Designing an antibody against a HigA2-like protein from Nocardia

The surface this antibody Fv covers is two stretches of helix and nearby loops on a HigA2-like helix-turn-helix domain-containing protein from Nocardia. It mixes glutamates and arginines with a few leucines and other small or nonpolar residues. Every structure here is computed, and every binding outcome is inferred from those structures, not measured.

Target: MSALDLKVRLQFATAIWDRISELELSGVEAAARLGCGSTEITRIKQQKVEGFSVSKLCEWAEKLRLDVDVVFTGPSTDAHAERRHA

Starting design: VH: EVQLVQSGAEVKKPGDSLKISCKGSGYDVTKHFIGWVRQKPGKGLEWMGIIYPGNSNTRYSPSSLGQVSISVDKSISTAYLQWSSLKASDTAMYYCARPKGNDPRRLYRSPLKYWGQGTLVTVSS VL: QSVLTQPPSVSAAPGQKVTISCSGSNSNIGSDDVSWYQQLPETAPKLLIYENKWRPSGIPDRFSGSKSGTSATLGITGLQTGDEADYYCGTGDSSLKAMVFGTGTKVTVL

A model of the two together, with the target as the first chain:
């Protein structure tokens, strides 16, 4: 798993948990809404994202009606450019 | 536990002023809208309006605008519904209600999850 | 003035199913989520269904909701005497910029 992939997953998990809190969903209600178990809700809260694909996290974001835009901030700086080659 | 506790029943005459209250507890009152719903005798539910205690942002139904005032004292976690001059047609049960969640974009669109016990207001000559 | 119309009453025997319709328009049900409320005699309303079909914790799964177009439906299966109550739909209305409730439906268990 790339560092970018992990970063994206963590951002989705944070947004999903914040949305669950904003909607005031209990763990049972959130699990029902996302079509998953309570274990998955706990993992989202704890940012344990290694078991979730970006595709799955996108699906969950849509079920919570999150408005997601993808923004590219341009080419990496020198430090970021070197990490991209690695 | 979220609780909404309302002031007691009122018996009034036309022309009287009145202020009824709804005290919230068990949640951060400044982060959740609180609204008012009335129910005239033998009739259905009627949404009157809603207020956000954090900034006092207020929205009234068309039928309530200019007829009542919704306010909040966030230091004591209490919302108010107030009339300057009651009419006999104001006889009703009044409920305060808090939406499920705290999405500020939903204003009047969020379902009402938590309800006070009601305050019966009777206005008769 | 109600913008959401419900049948005044429905009835069925214990164990049967009833459905309650809520008829609205594009400015309300057609563009916003529907909630349903149960009001038992002499009590405050209670949220049964939010966002068209979801149940709050503690609401049994014999209560269900759906919406299609400008109409919504509450279903109650396994009808019990404890279900005798008034039921209201509710939704935001973009023309009024307010929440609106349906006219209410009394459920009677025969």
């Amino acid at each position: 798993m790339s560092a970018l992939d992990l970063k994206v997953r963590l951002q989705f998990a944070t947004a999903i948990w914040d949305r669950i809190s904003e909607l005031e969903l209990s763990g049972v209600e959130a699990a029902a809404r996302l079509g998953c178990g309570s274990t998955e809700i706990t993992r989202i809260k704890q940012q344990k994202v290694e078991g979730f694909s970006v595709s799955k996290l996108c699906e969950w974001a849509e079920k919570l009606r999150l408005d997601v835009d993808v923004v590219f901030t341009g080419p990496s700086t020198d430090a970021h450019a070197e990490r991209r080659h690695a | 536990e979220v609780q909404l506790v309302q002031s007691g029943a009122e018996v009034k005459k036309p022309g009287d002023s009145l202020k009824i209250s709804c005290k919230g507890s068990g949640y951060d009152v400044t982060k959740h809208f609180i609204g008012w719903v009335r129910q005239k005798p033998g009739k259905g539910l009627e949404w009157m309006g809603i207020i956000y205690p954090g900034n006092s942002n207020t929205r009234y139904s068309p039928s309530s605008l200019g007829q009542v005032s919704i306010s909040v004292d966030k230091s004591i976690s209490t919302a108010y519904l107030q009339w300057s001059s009651l009419k006999a047609s104001d006889t009703a049960m009044y409920y305060c209600a808090r939406p499920k969640g705290n999405d500020p974009r939903r204003l009047y669109r969020s379902p009402l999850k938590y309800w006070g016990q009601g305050t019966l207001v009777t206005v008769s000559s | 003035q109600s913008v959401l119309t419900q049948p005044p009453s429905v009835s069925a025997a214990p164990g049967q199913k009833v459905t309650i319709s809520c008829s609205g328009s594009n400015s309300n049900i057609g563009s916003d989520d529907v909630s349903w409320y149960q009001q038992l005699p002499e009590t405050a309303p209670k949220l049964l269904i939010y966002e068209n079909k979801w149940r709050p914790s503690g609401i049994p799964d014999r209560f269900s909701g759906s919406k299609s177009g400008t109409s919504a439906t509450l279903g109650i299966t396994g009808l019990q005497t404890g279900d005798e109550a008034d039921y209201y739909c509710g939704t935001g209305d973009s023309s009024l910029k307010a929440m609106v409730f349906g006219t209410g439906t009394k459920v009677t268990v025969l």

Residues are numbered sequentially along each chain, not by an antibody scheme. Each variant is built on the running best and compared with it.

1. Q: Is heavy N102R, in CDR-H3, a neutral change for predicted binding? A: No, it is beneficial. Asn102 makes a backbone-to-backbone hydrogen bond with target Glu22. Arg102 keeps that bond and also rests against the glutamate, so its longer side chain probably helps by adding contact. This becomes the running best.

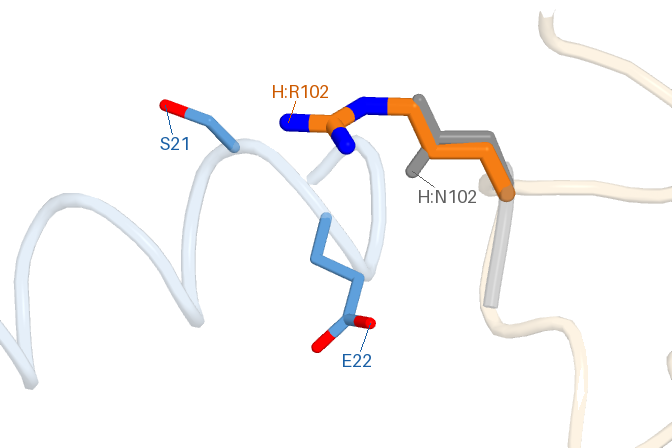
Heavy N102R near target Ser21 and Glu22, with the old side chain gray, the new one orange and target residues blue. These views use one predicted model apiece and draw its polar contacts as dashes; the text goes by what most predictions agree on, which may be fewer bonds.

2. Q: Is there any predicted binding penalty from heavy G101F with light D33Y and W54E? A: Yes, a large one, and the complex cannot be modelled reliably. In the running best, heavy Gly101 hydrogen-bonds through its backbone to target Glu24, light Asp33 forms a salt bridge with target Arg65, and light Trp54 lies against target Arg33. Three contacts are disturbed at once, so no single mutation can take the blame.

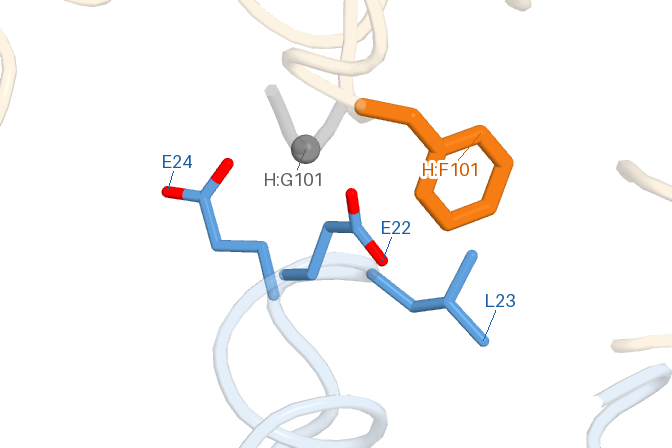
Heavy G101F, laid onto the earlier pose, with target Glu22, Leu23 and Glu24.

3. Q: Does heavy D103N reduce the predicted affinity? A: Yes, it seems to fall sharply, leaving no dependable binding position. Asp103 in CDR-H3 forms a salt bridge with target Arg19 while pressing against the like-charged target Glu22. Asparagine has nearly the same shape but no charge, which suggests that the attraction outweighs the repulsion.

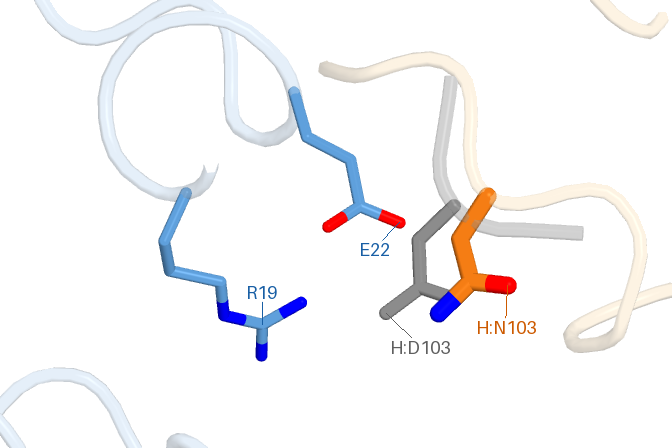
Heavy D103N beside target Arg19 and Glu22.

4. Q: Would the light Y50R variant be expected to bind more weakly than the running best, or more strongly? A: Much more weakly, most likely, and its placement is uncertain. Tyr50 is a framework residue whose ring covers target Leu25. A flexible, charged arginine is presumably a poor partner for that hydrophobic side chain.

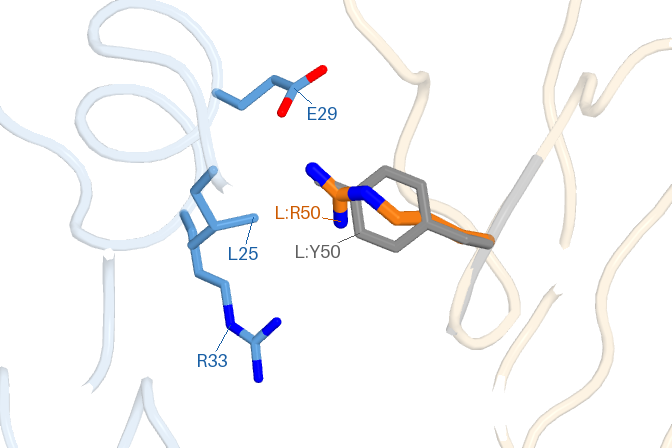
Light Y50R, laid onto the earlier pose, with target Leu25, Glu29 and Arg33.

5. Q: Would heavy N55D and R102N with light M99G be predicted to bind better or worse than the running best? A: Worse. Heavy 55 and light 99 make no consistent target contact before or after. Heavy Asn102 keeps the backbone bond to target Glu22 but gives up the arginine's extra contact. That reversal fits variant 1, though the other mutations may contribute.

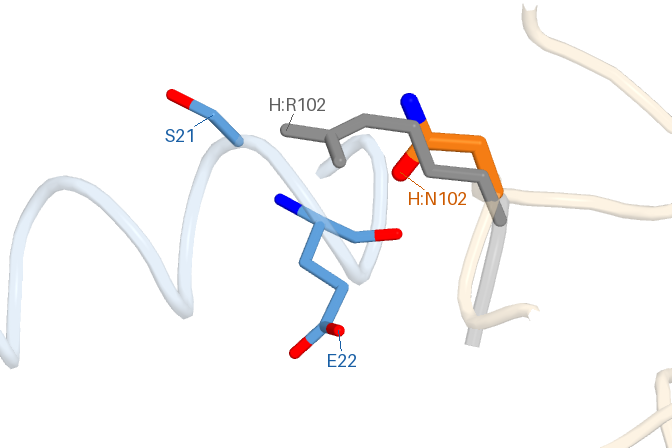
Heavy R102N near target Ser21 and Glu22.

6. Q: With heavy G101N and R102S plus light N52H, is predicted binding increased, decreased or unchanged? A: Greatly decreased, with no trustworthy model of the complex. Heavy Gly101 and Arg102 supply backbone bonds to target Glu24 and Glu22, whereas light Asn52 only grazes target Arg65. Disturbing CDR-H3 is a plausible cause, but the three effects cannot be separated.

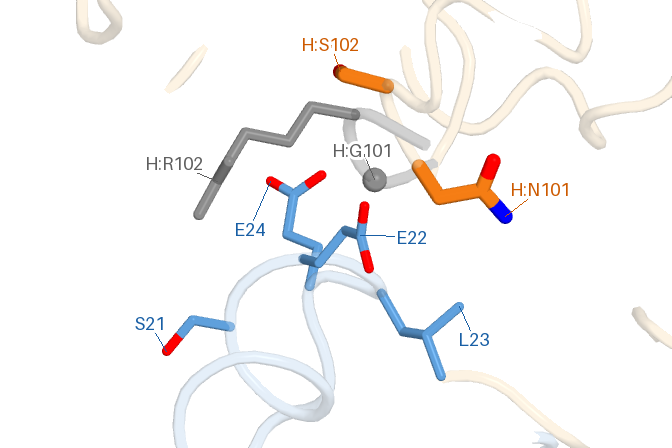
Heavy G101N and R102S, laid onto the earlier pose, with target Ser21, Glu22, Leu23 and Glu24.

7. Q: Is heavy R98K neutral for predicted binding? A: No, it is detrimental. Lysine keeps this CDR-H3 position's salt bridge with target Glu24, and heavy Lys100, Lys113 and Tyr114 even gain contacts with that glutamate. The contacts therefore do not explain the loss, though arginine's broad guanidinium group may grip a carboxylate better.

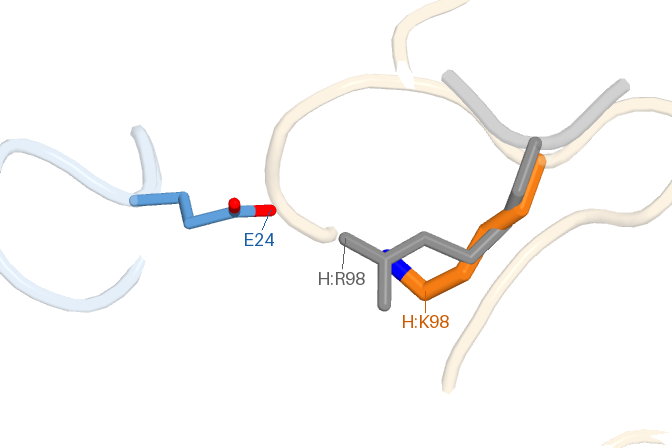
Heavy R98K beside target Glu24.

8. Q: Does heavy H32Y carry a predicted binding penalty? A: None, and no bonus either. Histidine and tyrosine at this CDR-H1 position both merely brush target Glu24, so the swap has little to act on. The running best keeps histidine.

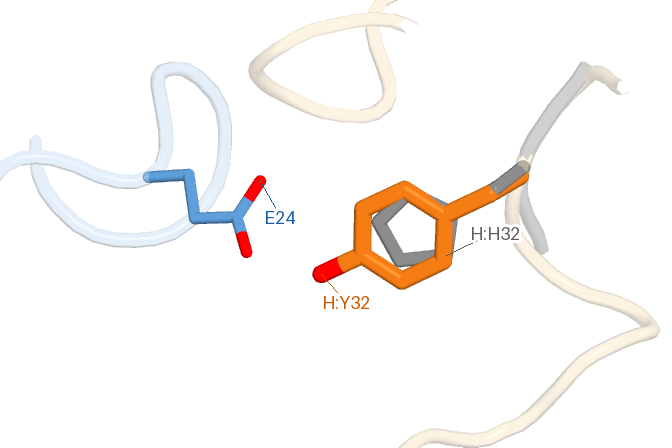
Heavy H32Y near target Glu24.

9. Q: Do heavy H32Y and S110G with light S57D reduce the predicted affinity? A: No, it seems to increase. Light Ser57 in CDR-L2 hydrogen-bonds to target Ser26 and Glu29. Asp57 keeps the Ser26 bond and the backbone bond to Glu29, but trades the side-chain bond to Glu29 for close packing, despite their like charges. Heavy Tyr32 now settles against target Glu24, heavy 110 stays out of contact, and heavy Asp103 stops pressing on target Glu22. H32Y alone is neutral, so the gain probably involves the other mutations or the combination. All three are carried forward.

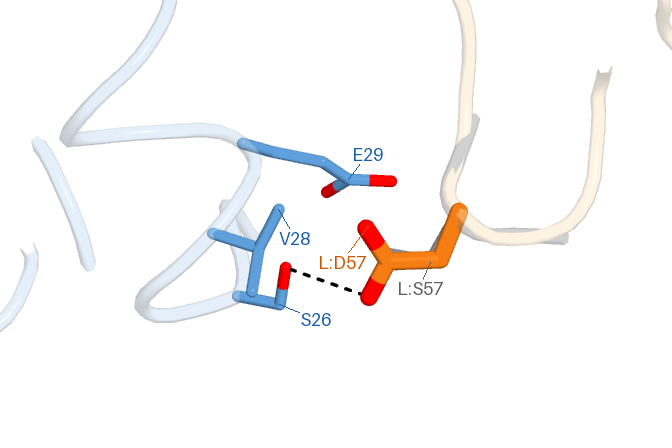
Light S57D with target Ser26, Val28 and Glu29.

10. Q: Would light P56A be expected to bind more weakly than the running best, or more strongly? A: More weakly, most likely. Proline and alanine both just skim target Glu29, but neighboring light Asp57 loses its hydrogen bond to target Ser26, and its charge no longer sits close to Glu29. The rigid proline may hold this part of CDR-L2 in position.

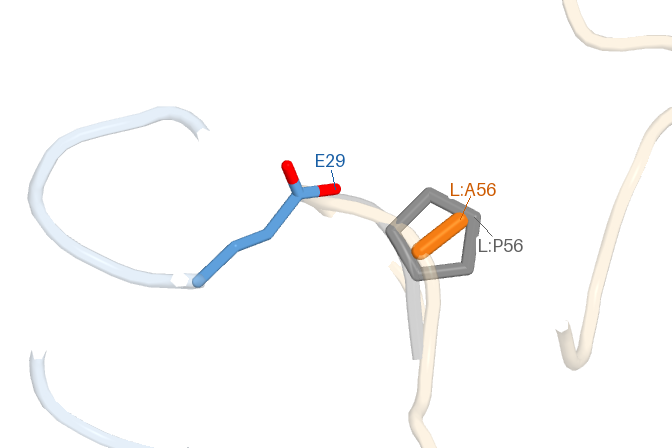
Light P56A near target Glu29.

11. Q: Would heavy G101V be predicted to bind better or worse than the running best? A: Far worse, with no reliable fit to the target. Here the glycine whose backbone bonds to target Glu24 is changed on its own. A side chain may crowd the target or prevent a backbone shape that glycine allows, which could also account for variants 2 and 6.

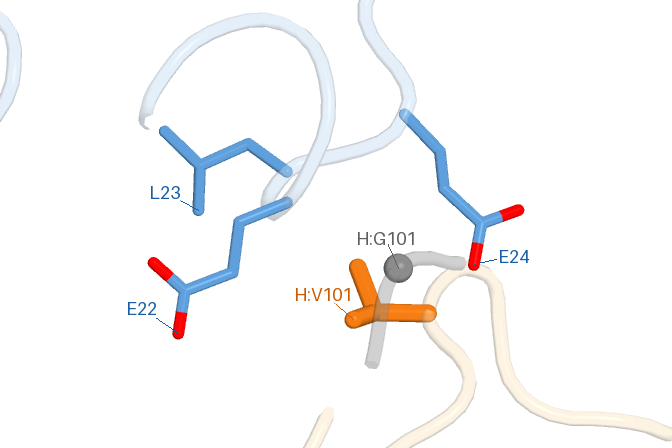
Heavy G101V with target Glu22, Leu23 and Glu24.

12. Q: Does heavy R98N leave predicted binding increased, decreased or unchanged? A: Sharply decreased, and the binder's position becomes uncertain. Short, neutral asparagine cannot reproduce the salt bridge to target Glu24. Since lysine costs less, positive charge and reach both appear useful, with arginine supplying them best.

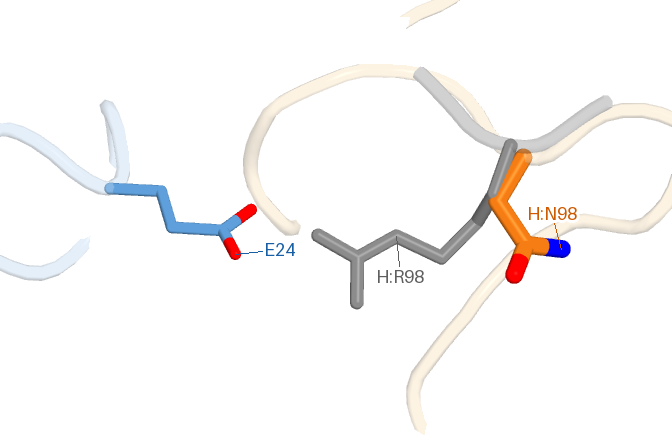
Heavy R98N near target Glu24.

13. Q: Are heavy G101T and Y114W with light N52Q neutral for predicted binding? A: No, they are very detrimental, and no convincing complex emerges. Heavy Tyr114 and light Asn52 have only glancing contacts, with target Glu24 and Arg65 respectively. Threonine branches like valine, so losing Gly101 and its backbone bond to Glu24 is the leading suspect, though it is not isolated here.

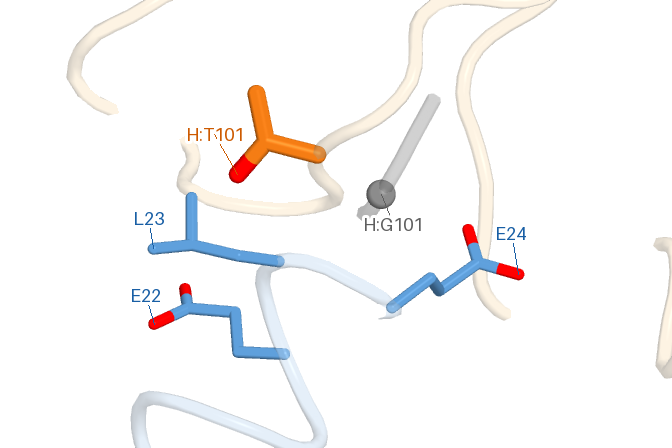
Heavy G101T with target Glu22, Leu23 and Glu24.

14. Q: Is there a predicted binding penalty from heavy K100Q? A: Yes, a severe one, leaving the binding arrangement unresolved. Lys100 in CDR-H3 both hydrogen-bonds to the backbone of target Glu24 and forms a salt bridge with target Glu29. Glutamine can donate a hydrogen bond, but probably lacks the charge and length to do both jobs.

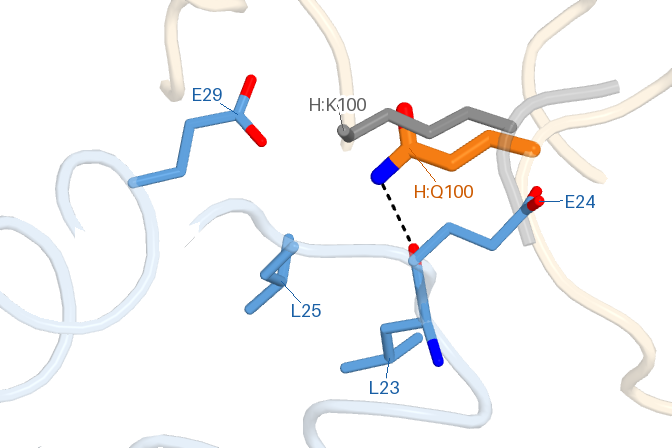
Heavy K100Q with target Leu23, Glu24, Leu25 and Glu29.

15. Q: Does heavy L107W reduce the predicted affinity? A: No, it seems to rise. Neither residue at this CDR-H3 position makes sustained contact with the target. Nearby, however, heavy Asp103 now nestles against target Leu23, and heavy Pro104 replaces Arg102 in packing against target Glu22. Tryptophan may act indirectly by reshaping the loop. This becomes the running best.

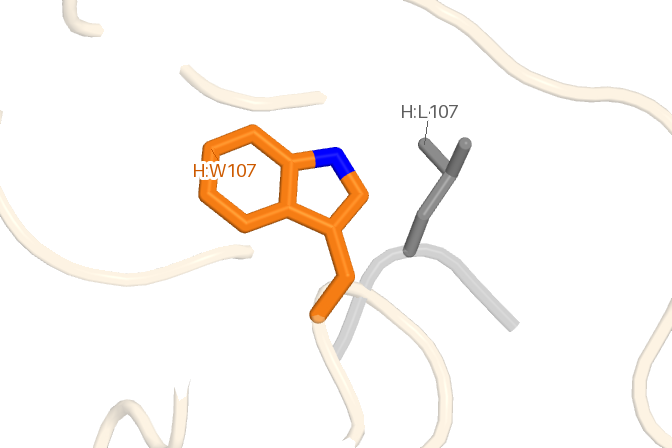
Heavy L107W, with the old binder laid onto the new pose and no target residue close enough to draw.

16. Q: Would heavy K100N be expected to bind more weakly than the running best, or more strongly? A: Far more weakly, most likely, with no settled position on the target. Asparagine is neutral like glutamine and shorter still. Both results suggest that linking the target's Glu24 backbone and Glu29 takes a long, positive side chain.

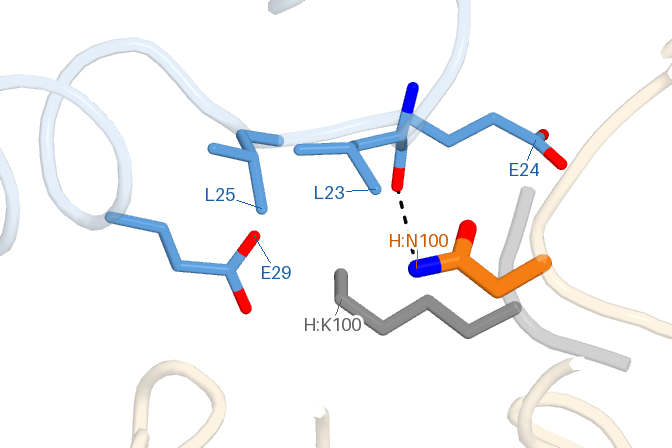
Heavy K100N with target Leu23, Glu24, Leu25 and Glu29.

17. Q: Would heavy D103N, made on the current running best, be predicted to bind better or worse? A: Worse, though less drastically than in variant 3. Asn103 loses the salt bridge to target Arg19 and the contact with target Leu23, while heavy Arg102 takes back the packing against target Glu22 from Pro104. The mutations adopted since may cushion the loss, but the charge still appears valuable.

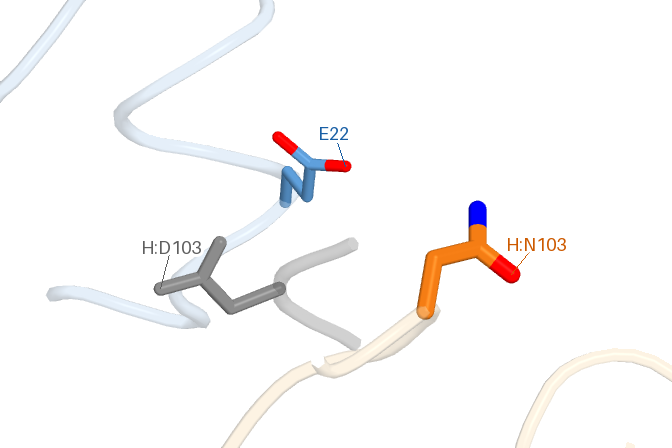
Heavy D103N near target Glu22, with the old binder laid onto the new pose.

The overall best is variant 15, carrying heavy H32Y, N102R, L107W and S110G and light S57D. It is predicted to bind far better than the start, with a confidently modelled interface.

Final design: VH: EVQLVQSGAEVKKPGDSLKISCKGSGYDVTKYFIGWVRQKPGKGLEWMGIIYPGNSNTRYSPSSLGQVSISVDKSISTAYLQWSSLKASDTAMYYCARPKGRDPRRWYRGPLKYWGQGTLVTVSS VL: QSVLTQPPSVSAAPGQKVTISCSGSNSNIGSDDVSWYQQLPETAPKLLIYENKWRPDGIPDRFSGSKSGTSATLGITGLQTGDEADYYCGTGDSSLKAMVFGTGTKVTVL

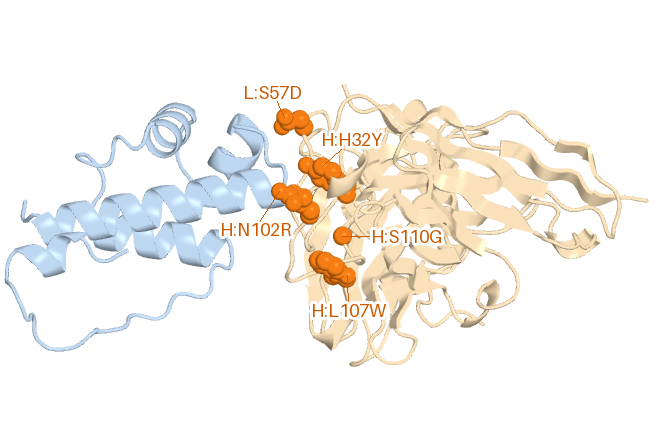
The whole final complex, with the target pale blue, the binder pale orange and side chains that differ from the start as orange spheres.

What does this target want? The predictions favor a CDR-H3 that matches its charges: heavy Arg98 for target Glu24, heavy Lys100 for target Glu29 and the Glu24 backbone, and heavy Asp103 for target Arg19. They favor glycine at heavy 101 and arginine at 102, both bonding through the backbone, with tryptophan at 107 helping from outside the interface.

On the light chain, they favor aromatic Tyr50 over target Leu25 and rigid Pro56 beside Asp57, which bonds to target Ser26 and Glu29. Light Asp33 and Glu51 pair with target Arg65, and light Glu51 and Trp54 meet target Arg33, although none of these three is tested alone. The changes to avoid, by these predictions, are neutralizing heavy 98, 100 or 103, adding a side chain at heavy 101, and replacing the ring of light Tyr50 with arginine.